Student: How does a binder hold a site where charged side chains, which favor water, sit beside greasy ones that favor burial? The target is the bacterial UPF0303 protein SAMN04515647_3469, and the binder is an 83-residue minibinder.

Target sequence: MAKLTDLNDTDLLAELSAHEEDLRFETFSVADAHEVGRRLVALAEKRSLSIAIDITCGDHCLFHMALKGTSPDNAQWILRKRRVVNRFHHSSLFMGATCRLAGQSLEQKYMLPDNQFAAHGGAFPIRLKDGAVIGTVTVSGLPQIEDHALVVEVLQDYLKAS

Starting binder: SKKEKEEAREAKKRLLKILTEVLGSLKEVTLSRLDKLMKLSAEDAEEVIEFAEERKNPKKKMSAKEFFKELIKIEKFKELKDN

Computed backbone of the complex, before any changes:
Amino acid sequence: MAKLTDLNDTDLLAELSAHEEDLRFETFSVADAHEVGRRLVALAEKRSLSIAIDITCGDHCLFHMALKGTSPDNAQWILRKRRVVNRFHHSSLFMGATCRLAGQSLEQKYMLPDNQFAAHGGAFPIRLKDGAVIGTVTVSGLPQIEDHALVVEVLQDYLKAS
Amino acid sequence: SKKEKEEAREAKKRLLKILTEVLGSLKEVTLSRLDKLMKLSAEDAEEVIEFAEERKNPKKKMSAKEFFKELIKIEKFKELKDN
Repeated sequence: MAKLTDLNDTDLLAELSAHEEDLRFETFSVADAHEVGRRLVALAEKRSLSIAIDITCGDHCLFHMALKGTSPDNAQWILRKRRVVNRFHHSSLFMGATCRLAGQSLEQKYMLPDNQFAAHGGAFPIRLKDGAVIGTVTVSGLPQIEDHALVVEVLQDYLKAS
Repeated sequence: SKKEKEEAREAKKRLLKILTEVLGSLKEVTLSRLDKLMKLSAEDAEEVIEFAEERKNPKKKMSAKEFFKELIKIEKFKELKDN
């Protein structure tokens, strides 16, 4: 499988759509959020990555951890990325790819301020089997496609094993 | 199946590519239409690809409005109309 960083935006968008269709939860409990969060932390520590992690459903933050080497700016990126998911029910990278393919920024296309919305990889929808998006898993600290890829990697392994 | 999901994914990559060639860009394709296109079966995606290939003209790009107006005349694709 080609790395996401090697894909042009059309190929990337198709991959992102497939992953959003595949990575869905039958249910999503507080325990699920803690385990996904724990796995993100473990993987980041193993690879010496400086990331901040957030798993939030609506107004309910279920997991938030800032690892060594991060700053308060990472938390602001998390907020901006997850607002895209909550608004559009697609990953923040999906929305970034659609904007690039259209030749317009998120602000130009949807009249949304870029200080509140970041169409950059790293926020991914917690989607139920029926299609409902109930929350987000967000990572900040790496180049955007790598932020996204880390979340997807953990979700793929978690849902495969579950 | 995993094989069926892979075939659908590959078909959708080719679909987005040919749409870009026919339209010049995806700027005028709404998010609603994009969502519906990405949910097509591999077989239906192949039909839209063939429809688009027949309309590819390197000298003159087709508007998204005109393209989808023609496409939705096909019964199985009426759901691709803009909401």

Tutor: It has to suit both chemistries. The target's mostly helical site offers acidic D11, E15, E21 and D22 alongside nonpolar L13, F88, F94, M95 and L101. The binder meets it with helix 1, a loop and helix 2. Every structure and binding effect we discuss is computed, not measured.

Student: What is the net effect of mutating the binder with K5H in helix 1 and M38S in helix 2?

Tutor: A large predicted loss. Originally, K5 forms a salt bridge with target D22, and M38 rests against target S17. The variant has no reliable bound arrangement, so neither mutation can be singled out.

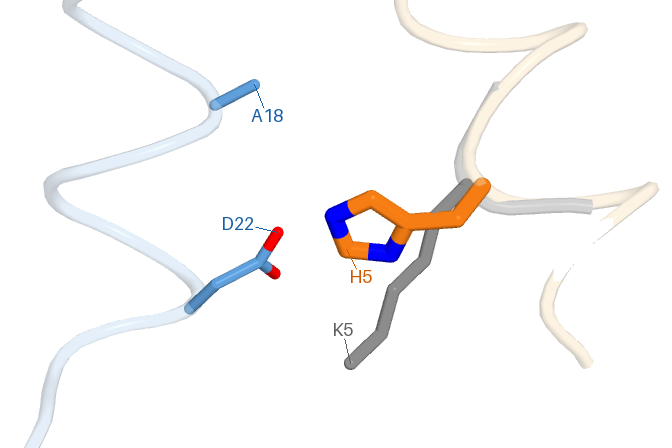
K5H laid onto the earlier design's pose, with the old side chain gray, the new one orange, and target A18 and D22 blue. These views use one predicted model apiece and draw its polar contacts as dashes; the text follows the consensus of the predictions, so the two can differ.

Student: After K13L in helix 1, does the binder bind more or less avidly?

Tutor: Far less avidly, the prediction suggests. The lysine touches target D11 and A14 and pairs with E15; with leucine, the binder cannot be placed with confidence. A purely greasy side chain probably suits these acidic surroundings poorly.

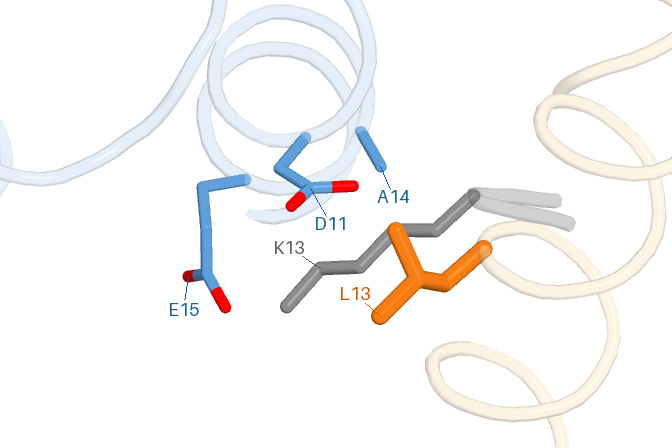
K13L beside target D11, A14 and E15.

Student: Is the M38L variant a weaker or stronger partner?

Tutor: Stronger, as modelled, and it becomes the best design so far. Leucine keeps methionine's contact with target S17 and adds F94. Its branched hydrocarbon plausibly fits well against that aromatic ring.

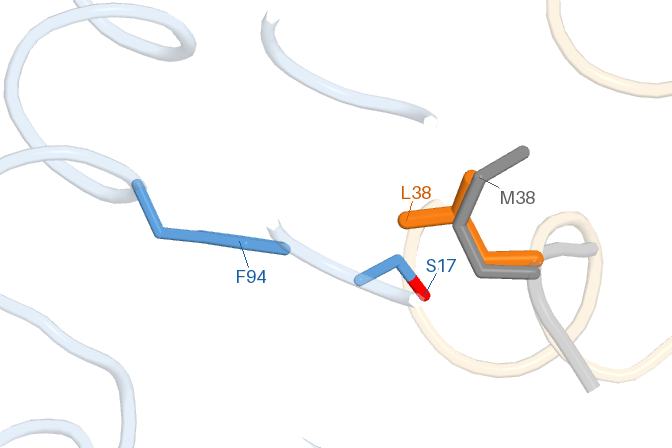
M38L with target S17 and F94.

Student: Does adding R9M in helix 1 and L31F in helix 2 improve on that?

Tutor: No, a large predicted regression. R9 lies against target E15 and A18, forming a salt bridge with E15, while L31 nestles among target F88, H90 and M95. The variant yields no trustworthy complex, and this pair alone cannot apportion the blame.

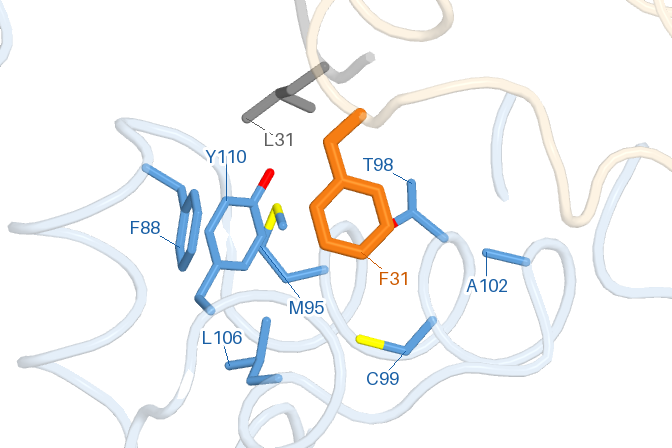
L31F amid target residues including F88, M95, T98 and Y110.

Student: I need a binder at least as good as the best design so far. Does K5I clear that bar?

Tutor: Yes, it is predicted to match it, though it is not carried forward. Isoleucine gives up the salt bridge and only grazes target D22, and binder L34 loses contact with target T98. That salt bridge seems dispensable.

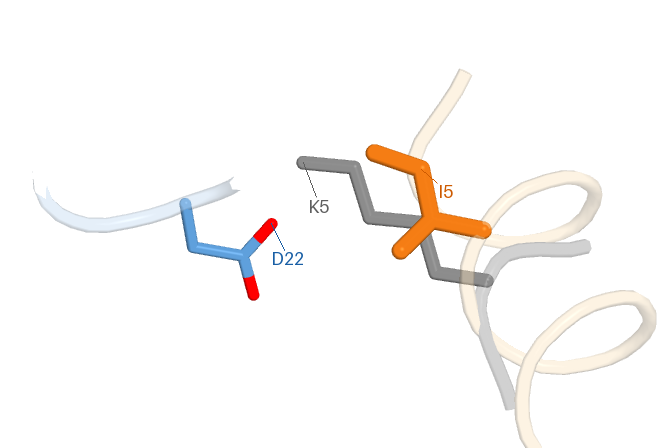
K5I near target D22.

Student: Quick sanity check on L34F in helix 2: gain, loss, or wash?

Tutor: A computed loss. Leucine touches target L13, F94 and T98, whereas phenylalanine keeps only L13. Binder K27 also loses its backbone hydrogen bond to target K109. The rigid ring may fit this space poorly, despite being nonpolar.

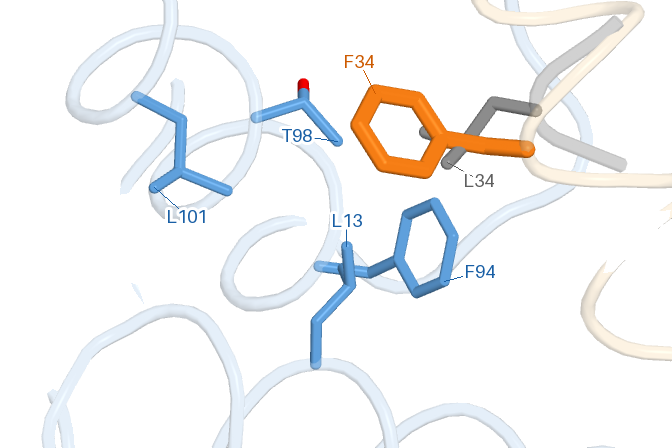
L34F with target L13, F94, T98 and L101.

Student: What is the net effect of L26R, in the loop?

Tutor: A net loss in predicted binding. In the best design so far, L26 leans on target L101, and their backbones share a hydrogen bond. Arginine still touches L101 and bonds to its backbone, but the backbone-to-backbone link is gone, as is binder K27's contact with target A102. The loop may sit differently.

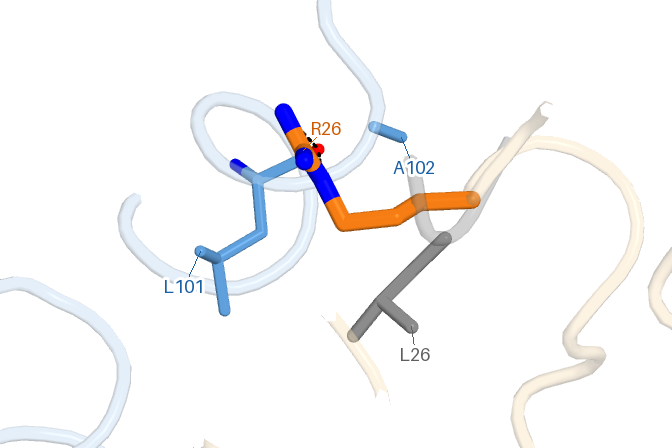
L26R beside target L101 and A102.

Student: After K13R, is binding more or less avid?

Tutor: Less avid, by the prediction. Arginine keeps the salt bridge with target E15 and the contact with A14, but leaves D11. Binder R9 gains a salt bridge with target D22 and binder L16 reaches target A14, yet the loop loses contacts with target L101, Q104 and K109. Preserving charge is apparently not enough.

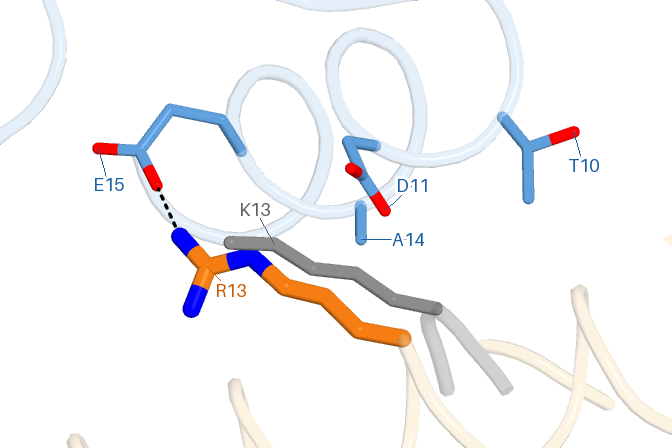
K13R with target T10, D11, A14 and E15.

Student: Does T20V, in helix 1, make a weaker or stronger partner?

Tutor: A much stronger one, as computed, and it joins M38L in the best design so far. Threonine only brushes target T10, and valine only brushes T10 and L101, so the contacts do not explain the gain. Swapping a hydroxyl for a methyl might favor the helix or the binder's own packing.

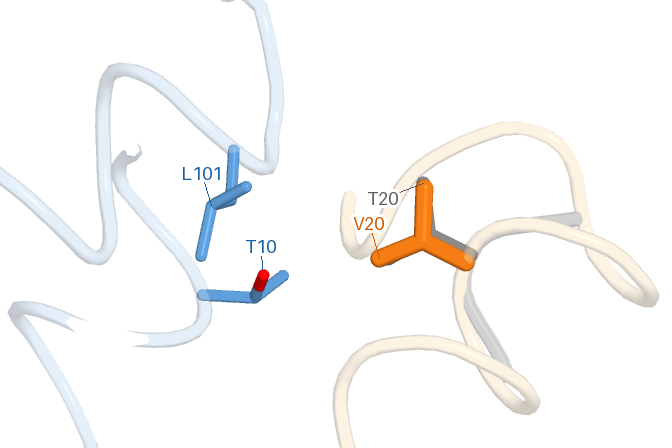
T20V near target T10 and L101.

Student: Does L26P represent an improvement?

Tutor: No, a large predicted regression. Leucine's backbone hydrogen bond with target L101 disappears, and proline hardly reaches that residue. Proline lacks an amide hydrogen and restricts the backbone, either of which could upset this loop.

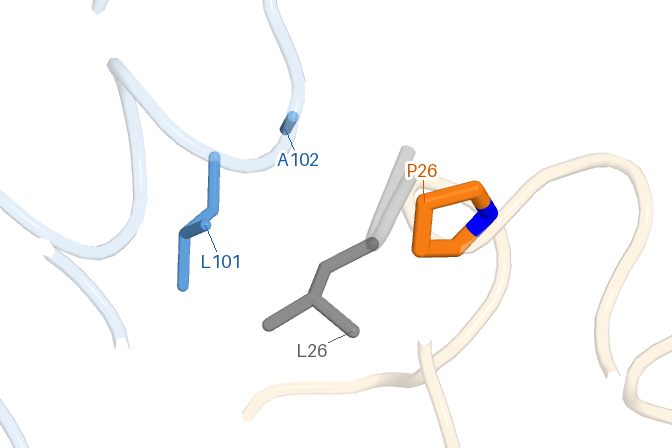
L26P beside target L101 and A102.

Student: Is L31F alone at least as good as the best design so far?

Tutor: No, it is predicted to fall far short. Leucine fits against target F88, H90 and M95, while phenylalanine leaves no dependable bound model, perhaps through crowding. This mutation could account for the earlier loss alongside R9M, though that does not clear R9M.

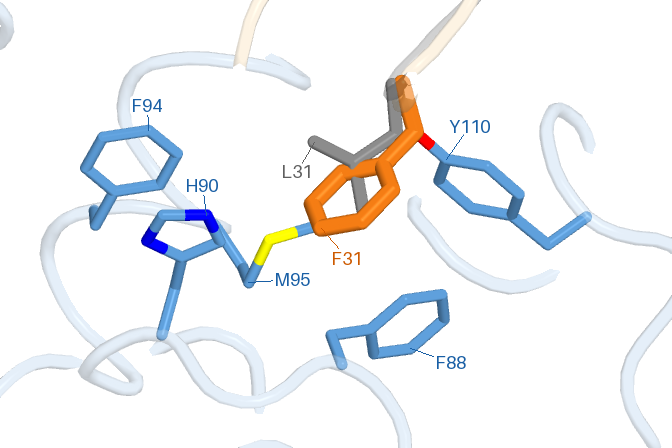
L31F among target F88, H90, F94, M95 and Y110.

Student: R9I together with A45M in helix 3: gain, loss, or wash?

Tutor: A predicted gain, and both are carried forward. Position 9 trades its salt bridge with target E15 for packing against E15 and A18. Binder K12 gains contact with target A14 and a hydrogen bond to S17. Meanwhile, binder K5 touches target D22 without a salt bridge, and binder L38 leaves target S17. Position 45 makes no lasting target contact before or after, but neither mutation appears alone, so the credit belongs to the pair.

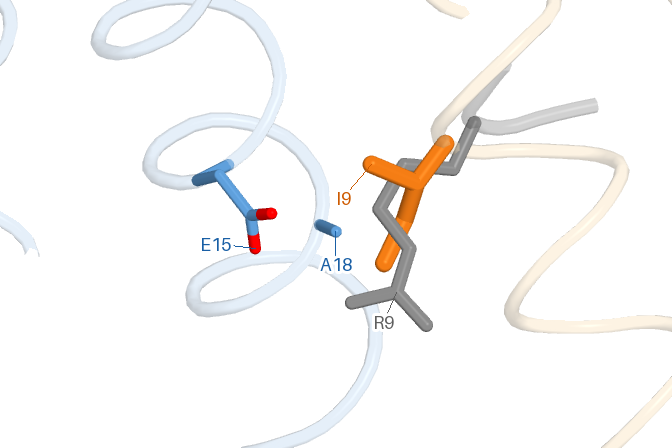
R9I with target E15 and A18.

Student: What is the net effect of L38E?

Tutor: A large loss in modelled binding. Glutamate still lies against target F94, as leucine does, while binder K12 loses its packing against target S17. Holding a carboxylate against a nonpolar ring probably costs it favorable contact with water.

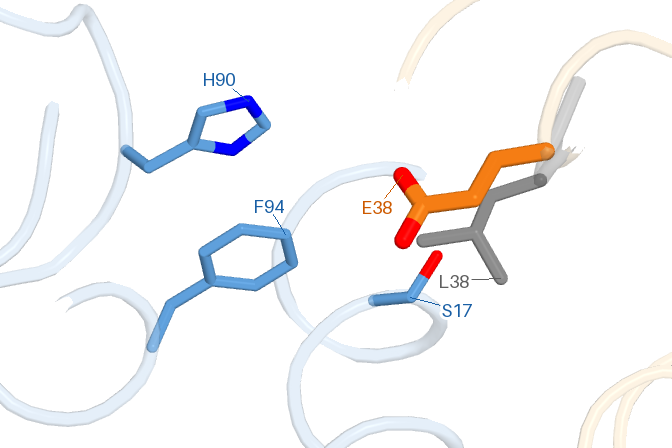
L38E beside target S17, H90 and F94.

Student: After K13D, does the binder hold on more or less avidly?

Tutor: Less avidly, the model suggests. The salt bridge with target E15 goes. Aspartate hydrogen-bonds to target T10 and the backbone of D11, but puts its negative charge near D11's own. That repulsion and the lost pairing may outweigh gains elsewhere, including a restored salt bridge from binder K5 to target D22.

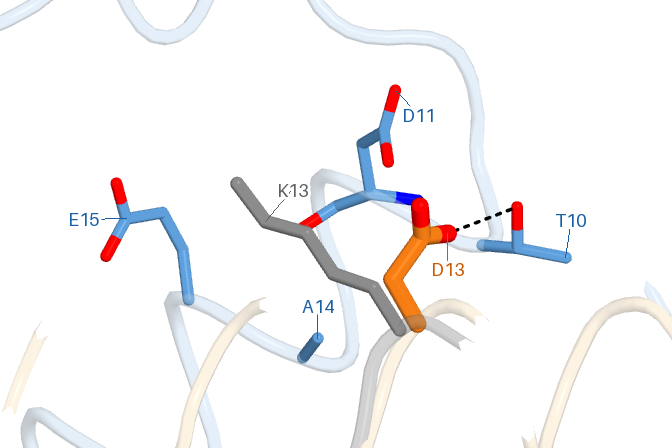
K13D with target T10, D11, A14 and E15.

Student: Is the L38K variant a weaker or stronger partner?

Tutor: Much weaker, as predicted. Lysine leaves target F94 and hydrogen-bonds to S17. Helix 1 contacts shift too: binder I9 moves from target E15 to E21 and D22, and binder K5 nears the like-charged target K129. Position 38 seems to tolerate neither charge.

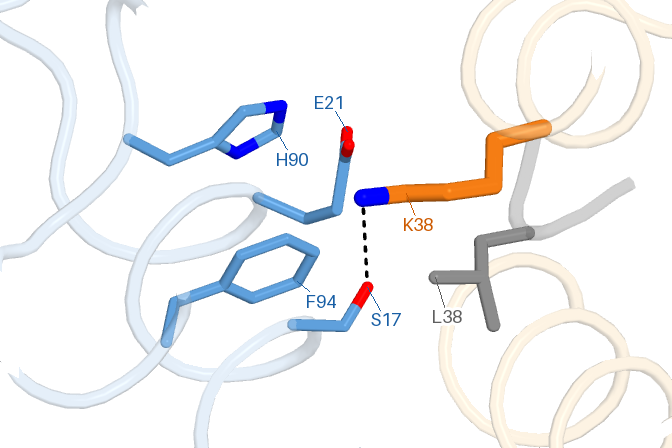
L38K with target S17, E21, H90 and F94.

Student: Does L26N improve binding?

Tutor: No, a computed regression. Asparagine still touches target L101 but loses leucine's backbone-to-backbone hydrogen bond. As with arginine, the side chain may influence how the backbone sits.

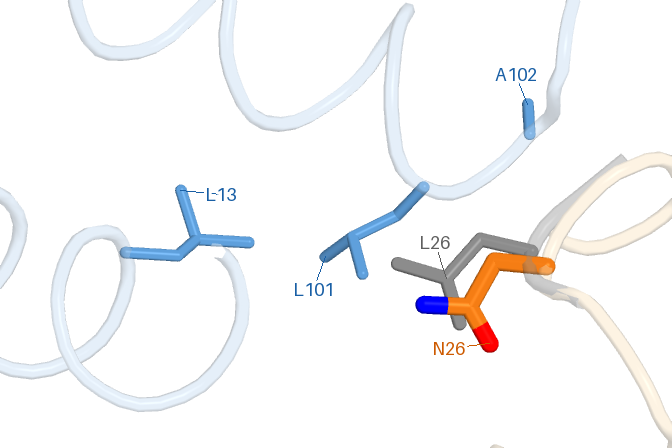
L26N near target L13, L101 and A102.

Student: Does D35Q, in helix 2, clear the bar of the best design so far?

Tutor: No, its predicted binding falls far short. Aspartate hydrogen-bonds to target H90, whereas glutamine merely rests against it. The loop also loses its backbone hydrogen bonds to target L101 and K109 and its contact with Q104. The short carboxylate may help position this whole region.

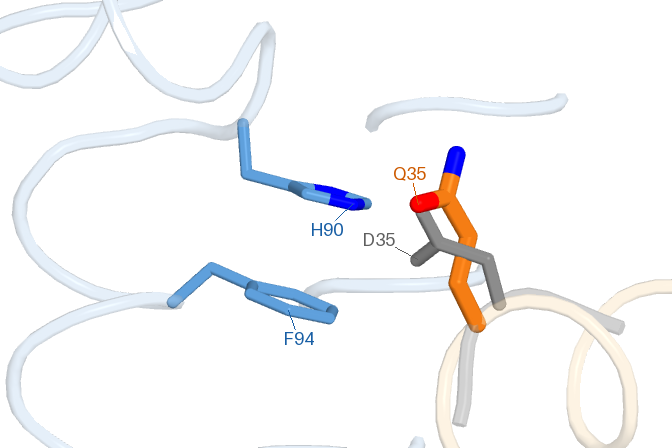
D35Q beside target H90 and F94.

Student: Quick check on L26Y: gain, loss, or wash?

Tutor: A predicted wash, so leucine stays. Tyrosine preserves both the packing and the backbone bond with target L101, and also reaches A102. Binder L38 regains target S17, while binder I9 and K27 lose target E15 and A102, respectively. A bulky ring seems acceptable here when the backbone link survives.

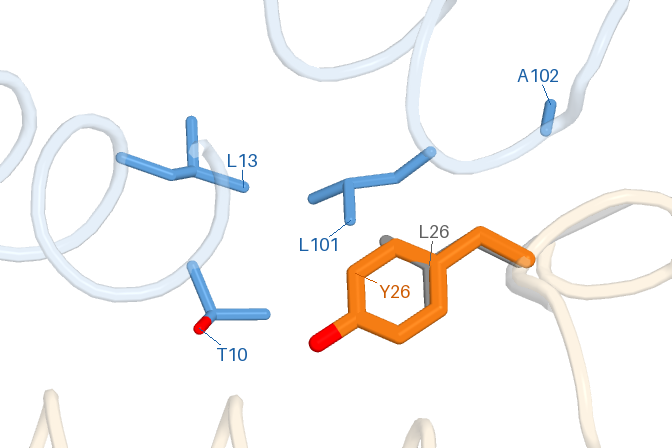
L26Y with target T10, L13, L101 and A102.

Student: Which design is best overall?

Tutor: The one carrying R9I, T20V, M38L and A45M. It is predicted to bind far better than the start, with a confidently modelled interface.

Final binder: SKKEKEEAIEAKKRLLKILVEVLGSLKEVTLSRLDKLLKLSAEDMEEVIEFAEERKNPKKKMSAKEFFKELIKIEKFKELKDN

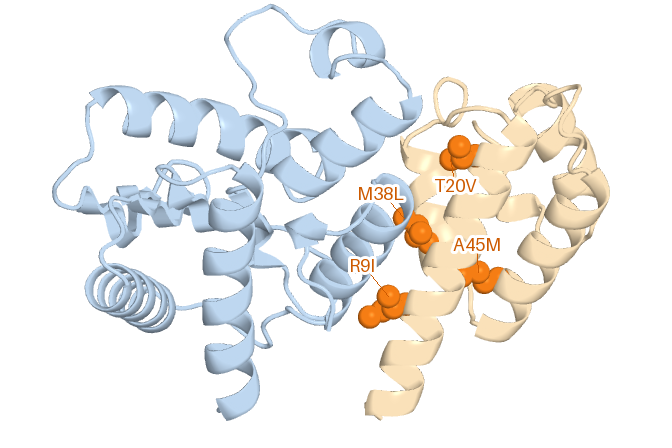
The whole final complex, with the target pale blue, the binder pale orange, and side chains that differ from the start as orange spheres.

Student: So what does this target want from a binder?

Tutor: Along helix 1, the predictions favor lysine at 13, paired with target E15, over leucine, arginine or aspartate. Other charge pairs look optional: position 5 tolerates isoleucine, and I9 is favored together with M45. Binder K12 meets target S17 and E21, and binder L16 covers target T10, L13 and A14, though neither position is varied. Valine is strongly favored over threonine at 20, despite little target contact.

In the loop, they favor leucine or tyrosine at 26, keeping the backbone bond to target L101 that arginine, asparagine and especially proline disrupt at a predicted cost. Binder K27 adds a backbone bond to target K109.

On helix 2, they favor aspartate at 35 for target H90, and leucines at 31, 34 and 38 against the target's F88, F94 and M95 patch. They argue against phenylalanine at 31 or 34, glutamine at 35, and either charge at 38.